# Minibinder substitutions against a LytTR-type domain

The site on this HTH LytTR-type domain-containing protein from Cytophagales posed a problem of mixed chemistry. Aromatic and aliphatic side chains lay beside positive charges, hydroxyls and exposed loop backbone, so a binder had to cover greasy surface while replacing the hydrogen bonds that polar groups make with water. All structures and binding changes here were computed, not measured, and each outcome reflects how a prediction rated that variant's interface.

Target sequence: MKNIKPVSNDEKLLINLGTFKVCPSCILFIRGEGNYSNIFLKDGRKVLSCRTLKFFETLLQDYGFIRPSKSALVNPTCITSVDLKYGKVIKLTNDVNISISRRQVRPLRDFLSNHALAGAS

Starting binder: MSRRLKMEILKALKEAIEISKKIGNEKLYNMADKSYNQVKNGEIDDEETLKQLVSIGNYMQDYLDENPDLDKKTREEMDVIISKFESQLYELKQ

Structure prediction before any mutation:
């Protein structure tokens, strides 16, 4: 994956990923690997970060990012389906499945109910 | 790696060594000091350098997460160092 200028957006925040910045809308999801993070961008790039998932959760909380488990932080605009009952998974636009931990089922259900007008599920 | 990137990495590692003394963290000191010498002496390649910078930066971020009472100035200094490592990780992958 070659260095490409970040996808431009009218967002108020630019996330610093070393030598380039991306807007929150450029992020598909972030996966925790131990204490560090892999940031998966919508354009297919994967960026390694020293920062913890907790760091990104705090940074992105005002943009509606969802923490379905200890290991994942998800852009809600990239969700194609949510199964809170049987599979306990979130499916993303790239067909990746993200597991929802049992502790997060109720908070996520409440979040989705309160944002039904904004989201598909 | 380029001579410029190598010097930037060595400078950031030196800063990590100094902050480790300031906060009294011997493990961070040992990690940063070892990496500094290995990079300076050309003992490791770019891929191993990348792995060590990730490990050091992650250790520092974890320390920040676990020490919410750390004074603001020291927290900011550590954040700057981690940000330098983030930039260097990107360049090492080029």
């Amino acid at each position: 994956m070659k260095n490409i200028k970040p996808v431009s957006n009218d967002e108020k925040l630019l996330i610093n990923l070393g030598t380039f910045k991306v807007c929150p809308s450029c992020i598909l999801f972030i996966r925790g690997e131990g204490n560090y993070s892999n940031i998966f961008l919508k354009d297919g790039r994967k960026v390694l970060s020293c920062r913890t998932l907790k760091f990104f959760e705090t940074l992105l909380q005002d943009y509606g990012f969802i923490r379905p488990s200890k290991s994942a932080l998800v852009n809600p605009t990239c969700i194609t389906s949510v199964d809170l009952k049987y599979g306990k998974v979130i499916k993303l636009t790239n067909d990746v499945n993200i597991s929802i931990s049992r502790r997060q089922v109720r908070p996520l259900r409440d979040f989705l109910s309160n944002h039904a007008l904004a989201g598909a599920s | 790696m380029s001579r410029r990137l190598k010097m930037e990495i060595l400078k950031a590692l030196k800063e990590a060594i100094e902050i480790s003394k300031k906060i009294g963290n011997e493990k961070l000191y040992n990690m940063a000091d070892k990496s500094y010498n290995q990079v300076k002496n050309g003992e490791i390649d770019d891929e191993e350098t990348l792995k060590q910078l990730v490990s050091i930066g992650n250790y520092m971020q974890d320390y920040l997460d676990e020490n919410p009472d750390l004074d603001k100035k020291t927290r900011e200094e550590m954040d700057v160092i981690i940000s330098k490592f983030e930039s260097q990780l990107y360049e090492l992958k080029q």

The binder met the target with its third and fourth helices. On helix 3, Val54 lay against target Tyr36, while Asn58, Gln61 and Asp65 hydrogen-bonded to the target's loops. On helix 4, Asp79, Ile82 and Ser83 gathered around target Arg51, and Glu86, Ser87 and Tyr90 extended the interface to target Ser49, Gly18 and Phe20. Each variant was made from, and compared with, the best design so far, called the baseline. All substitutions were in the binder.

1. Phe85 to Gln, in helix 4, gave a poorer predicted binder. Phe85 had made no steady contact with the target, and the variant could not be placed reliably. The ring may have supported the binder's own helical packing, a job less suited to a polar amide.

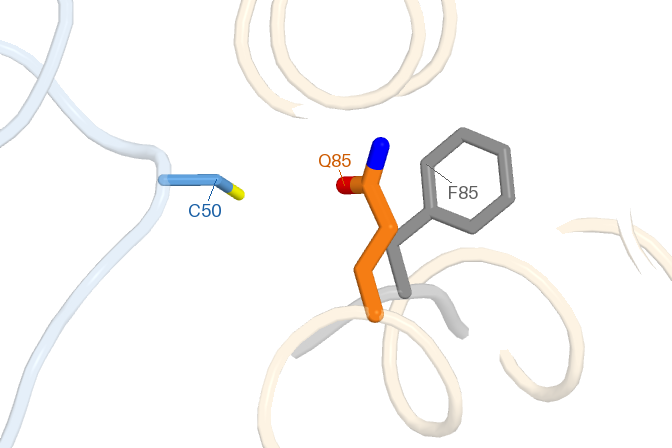
Phe85 to Gln near target Cys50, with the old side chain gray, the new one orange and the target blue. These views use one predicted model apiece and draw its polar contacts as dashes; the text goes by what most predictions agree on, which may be fewer bonds.

2. Gln61 to Met with Asp62 to Gln, both in helix 3, greatly underperformed in silico. Gln61 had hydrogen-bonded to target Arg51 and rested against it, Thr52 and Phe55, whereas Asp62 only grazed the target. No dependable complex emerged. Methionine lacks the amide for that bond, a plausible cause, although the substitutions were not separated.

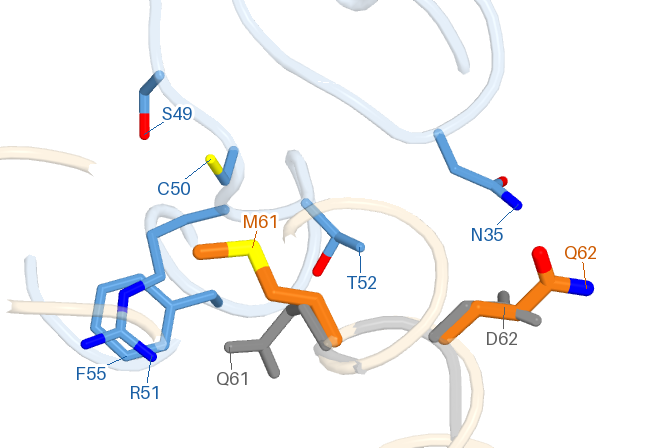
Gln61 to Met and Asp62 to Gln, overlaid on the baseline pose by target Asn35, Arg51, Thr52 and Phe55.

3. Leu50 to Val in helix 3, with Ile82 to Glu in helix 4, was expected to be a much weaker binder. Leu50 had no regular target partner, while Ile82 had leaned on target Arg51. The variant's placement was uncertain. Glutamate can pair with arginine, but this spot may have needed nonpolar cover instead; the valine could also have contributed.

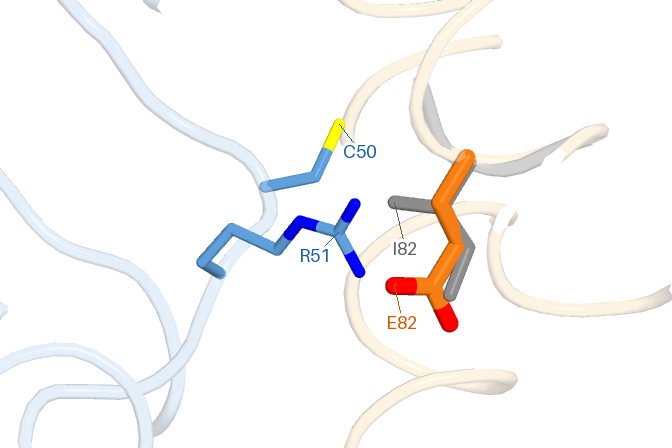
Ile82 to Glu, overlaid on the baseline pose by target Cys50 and Arg51.

4. Gly57 to Ala, in helix 3, produced a far poorer predicted binder. Glycine had just brushed target Cys50, and with alanine no clear binding arrangement was found. Alanine usually favors a helix, so the likely trouble was a lack of room for even a methyl group.

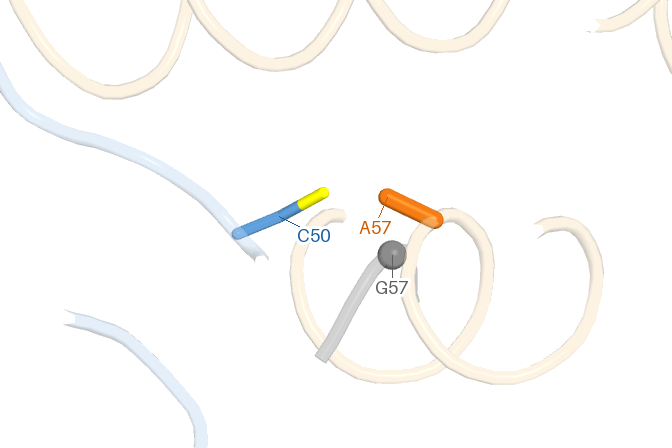
Gly57 to Ala beside target Cys50.

5. Gly57 to Glu underperformed severely in silico. The light touch on target Cys50 gave way to an unresolved interface. Any attraction to nearby target Arg51 apparently could not offset fitting a long, charged side chain into a tight space.

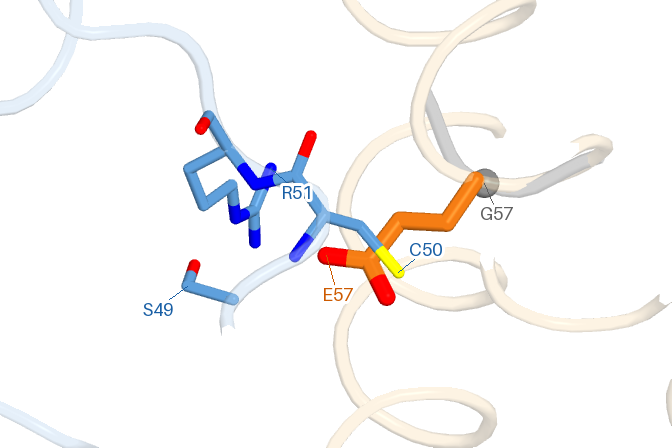
Gly57 to Glu, overlaid on the baseline pose by target Ser49, Cys50 and Arg51.

6. Asp65 to Leu, in helix 3, was expected to bind much more weakly. Aspartate had hydrogen-bonded to target Thr52, which a hydrocarbon side chain cannot do. That loss probably mattered, although the new complex was too uncertain to inspect.

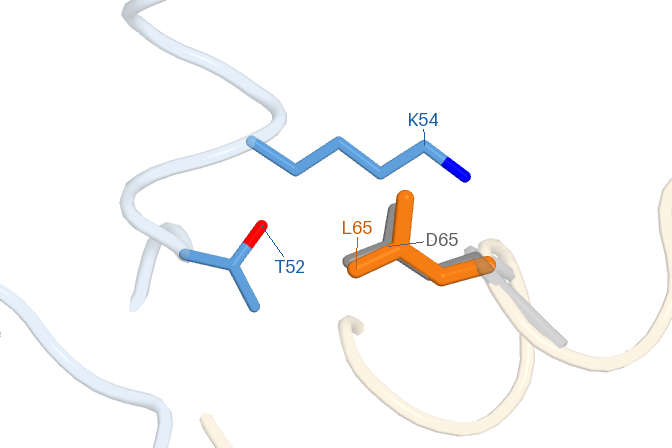
Asp65 to Leu, overlaid on the baseline pose by target Thr52 and Lys54.

7. Glu86 to Lys, in helix 4, made a much poorer predicted binder. Glutamate had hydrogen-bonded to target Ser49 and lain against Ser49 and Cys50. The variant found no convincing fit, perhaps because it removed a hydrogen-bond acceptor and brought positive charge near target Arg51.

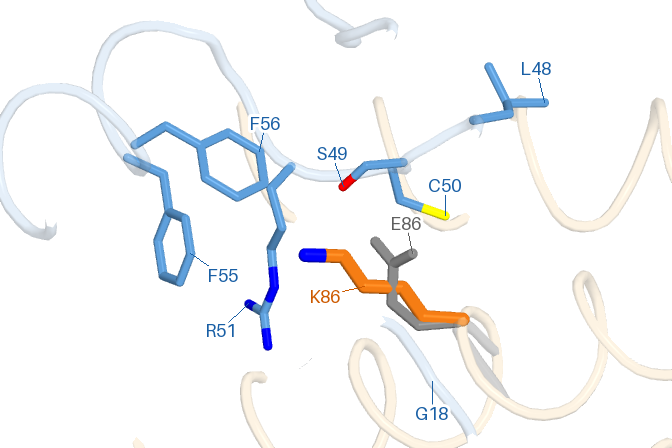
Glu86 to Lys, overlaid on the baseline pose by target Ser49, Cys50 and Arg51.

8. Tyr90 to Ser, in helix 4, underperformed in silico. The tyrosine had covered target Thr19 and Phe20. The new contacts could not be established, but serine, which keeps a hydroxyl and loses the ring, was presumably too small to cover that patch.

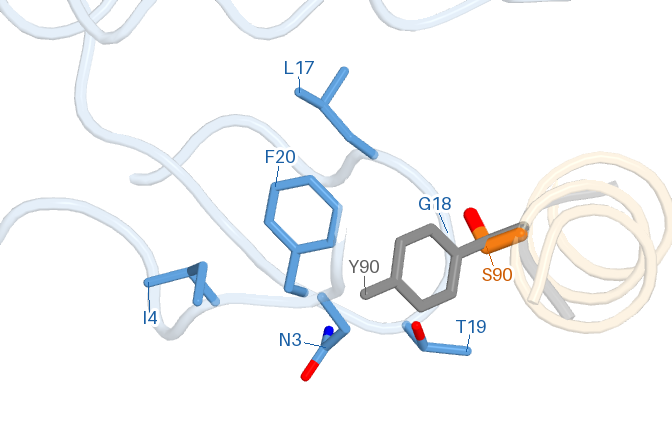
Tyr90 to Ser, overlaid on the baseline pose by target Gly18, Thr19 and Phe20.

9. Asp62 to Thr in helix 3, with Leu89 to Ile in helix 4, gave a far better predicted binder. Leucine had only skimmed target Leu48 and Cys50, whereas isoleucine, branched closer to the backbone, settled against both. Position 62 stayed peripheral, keeping a faint contact with target Thr52 and losing that with Asn35. Closer nonpolar packing may explain the gain, but neither substitution was tested alone. Both entered the baseline.

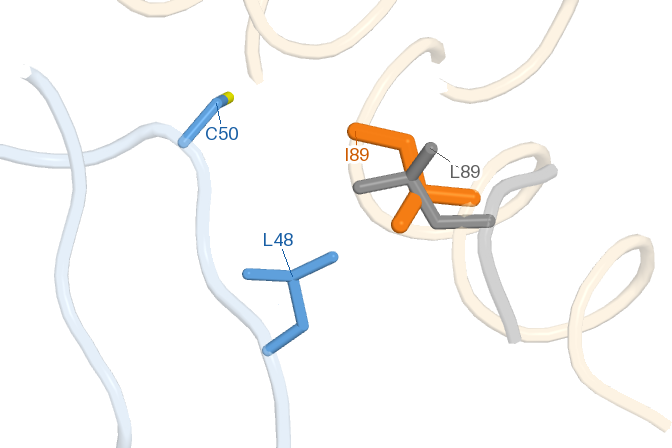
Leu89 to Ile beside target Leu48 and Cys50.

10. Leu50 to Ile was expected to be a weaker binder than this new baseline. A marginal contact with target Leu48 disappeared. Farther along the helix, binder Gln61 lost its packing against target Thr52, and binder Asp65 lost its hydrogen bond to Thr52 and its packing against target Lys54. Binder Glu86 gained a salt bridge to target Arg51, which apparently did not compensate.

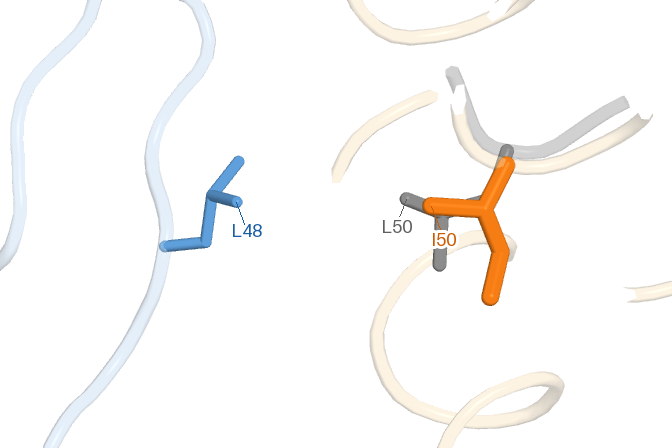
Leu50 to Ile beside target Leu48.

11. Gly57 to Phe underperformed by a wide margin in silico. A bulky ring replaced the glycine next to target Cys50, and the binder had no well-defined position. Crowding was the likely cause, as with alanine and glutamate.

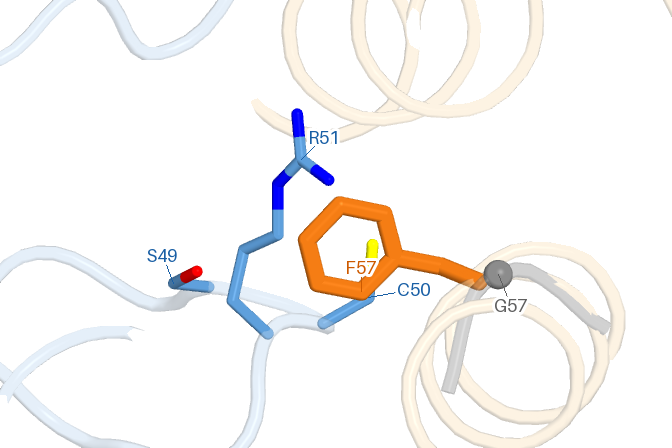
Gly57 to Phe, overlaid on the baseline pose by target Ser49, Cys50 and Arg51.

12. Gln61 to Leu yielded a far poorer predicted binder. Leucine still rested on target Arg51, but lost the hydrogen bond to it and the contacts with Thr52 and Phe55. The binder shifted, bringing its Leu50 onto target Tyr36 and its Val54 onto target Asn35, while its Asn58 lost the bonds to the target backbone. The glutamine amide seemed to help hold helix 3 in register.

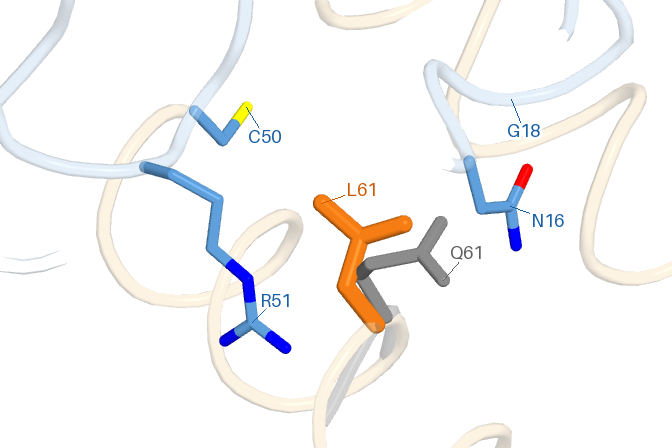
Gln61 to Leu near target Cys50 and Arg51, with the old binder overlaid on the new pose.

13. Gly57 to Ile with Ile82 to Phe was expected to be a far weaker binder. Both added bulk, near target Cys50 and Arg51 respectively, and no trustworthy complex resulted. Earlier variants suggested that replacing the glycine could suffice, so the effect of phenylalanine remained unknown.

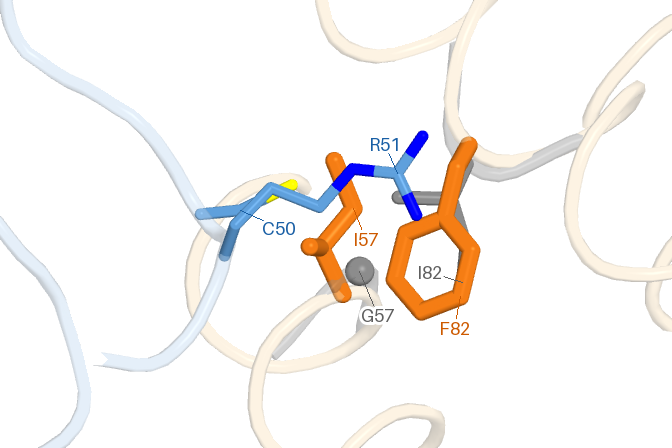
Gly57 to Ile and Ile82 to Phe, overlaid on the baseline pose by target Cys50 and Arg51.

14. Ile19 to Met, in helix 1, outperformed the baseline in silico. Neither residue had a steady contact with the target, so the contacts did not explain the gain. Flexible methionine may have adjusted packing within the binder. It was carried forward with Thr62 and Ile89.

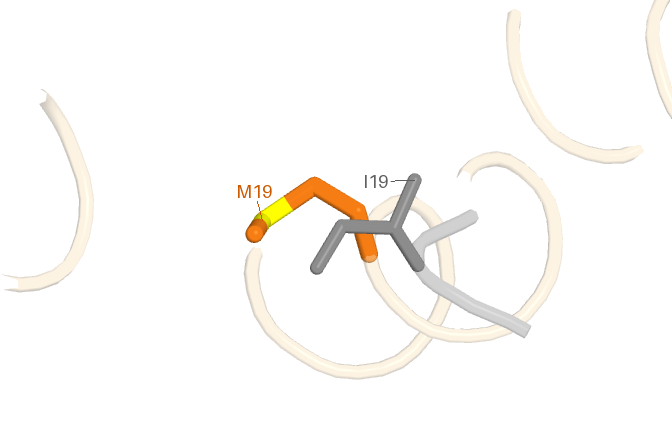
Ile19 to Met, with no target residue close enough to be drawn.

15. Asn58 to Gly in helix 3, with Asp79 to Glu in helix 4, was a poorer predicted binder. Glycine gave up asparagine's hydrogen bonds to the backbone of target Asn35 and Cys50. Glu79 kept the charge but lost the salt bridge and backbone hydrogen bond with target Arg51, and binder Ser83 lost its bond to that arginine too. New links formed from binder Thr62, Glu86 and Ser87 to target Asn35, Arg51 and Thr19, respectively. They may have softened a loss that could not be assigned to either substitution.

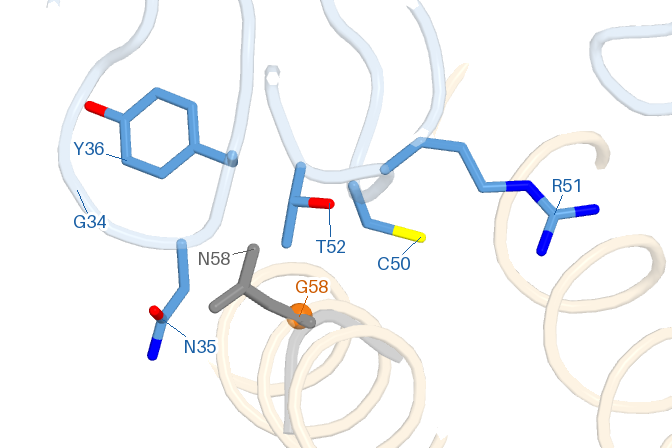
Asn58 to Gly among target Asn35, Tyr36, Cys50 and Thr52.

16. Gln61 to Tyr with Glu86 to Ser underperformed heavily in silico. In the baseline, Gln61 bonded to target Arg51, and Glu86 to target Ser49 and the Cys50 backbone. The variant could not be positioned with confidence. Tyrosine may have been too bulky, serine too short, or both.

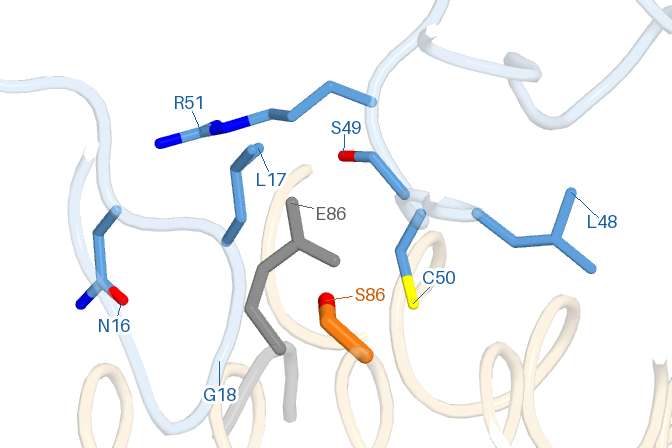
Glu86 to Ser near target Leu48, Ser49, Cys50 and Arg51.

17. Glu86 to Val was expected to bind far more weakly. The hydrogen bonds to target Ser49 and Cys50 vanished, and valine lay against target Leu48 instead. The binder moved, gaining packing through its Leu50 and Val54 but losing its Asn58 bonds to the target backbone. As with leucine at position 61, new packing appeared to be a poor exchange for directional bonds.

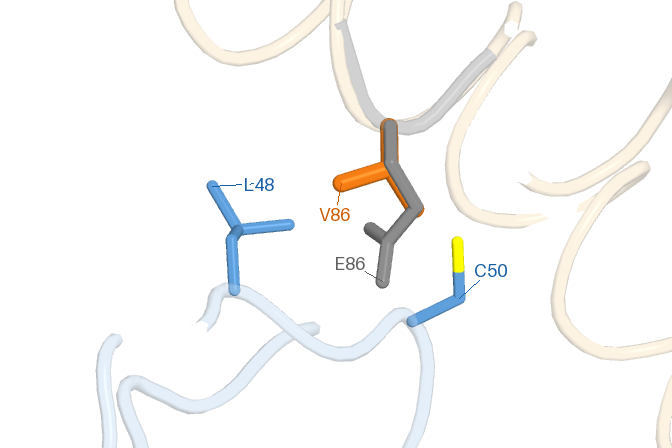
Glu86 to Val near target Leu48 and Cys50, with the old binder overlaid on the new pose.

18. Asp65 to Leu, now on the baseline carrying Met19, Thr62 and Ile89, gave a much poorer predicted binder. Aspartate had hydrogen-bonded to target Thr52 and lain against Thr52 and Lys54, whereas leucine merely grazed Thr52. Binder Gln61 also slipped off that threonine, though binder Glu86 gained a salt bridge to target Arg51. The result agreed with variant 6.

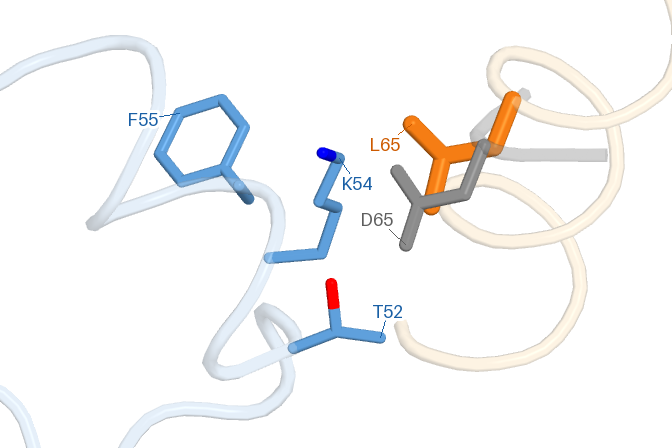
Asp65 to Leu beside target Thr52, Lys54 and Phe55.

19. Asp65 to Ser greatly underperformed in silico. Serine kept no steady target contact, and binder Gln61 and Glu86 changed as they had with leucine. Polarity alone therefore seemed insufficient: the position probably needed aspartate's reach toward target Thr52, and perhaps its negative charge near Lys54.

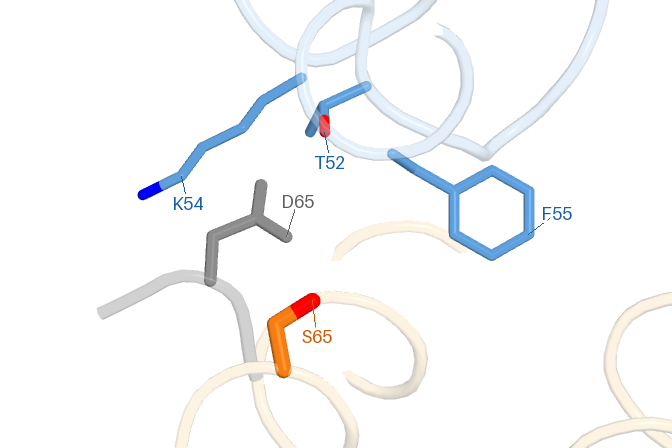
Asp65 to Ser beside target Thr52, Lys54 and Phe55.

The best design was variant 14, which combined Ile19 to Met, Asp62 to Thr and Leu89 to Ile. It was a far better predicted binder than the start, with a confidently modelled interface.

Final binder: MSRRLKMEILKALKEAIEMSKKIGNEKLYNMADKSYNQVKNGEIDDEETLKQLVSIGNYMQTYLDENPDLDKKTREEMDVIISKFESQIYELKQ

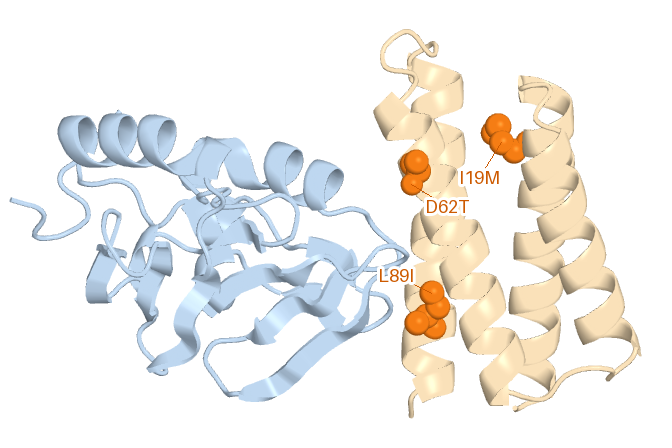
The whole final complex, with the target pale blue, the binder pale orange and the side chains that differ from the start as orange spheres.

For this target, the predictions favored precise polar partners along target Ser49 to Thr52. The clearest were the binder's Glu86 carboxylate for Ser49 and the Cys50 backbone, its Gln61 amide for Arg51, and its Asp65 carboxylate for Thr52. Binder Asn58 offered an amide to the target backbone, while acidic Asp79 and nonpolar Ile82 flanked target Arg51, although these were changed only in paired substitutions.

Around that center, the predictions favored an aromatic ring at binder position 90 over target Thr19 and Phe20, and binder Ile89 against target Cys50, in combination with binder Thr62. Binder Met19, Leu50 and Phe85 were preferred despite little or no target contact. The changes to avoid, by the same predictions, were adding a side chain at binder Gly57, reversing the charge of Glu86, shortening Asp65 to serine, and trading the central hydrogen-bonding groups for hydrophobic ones.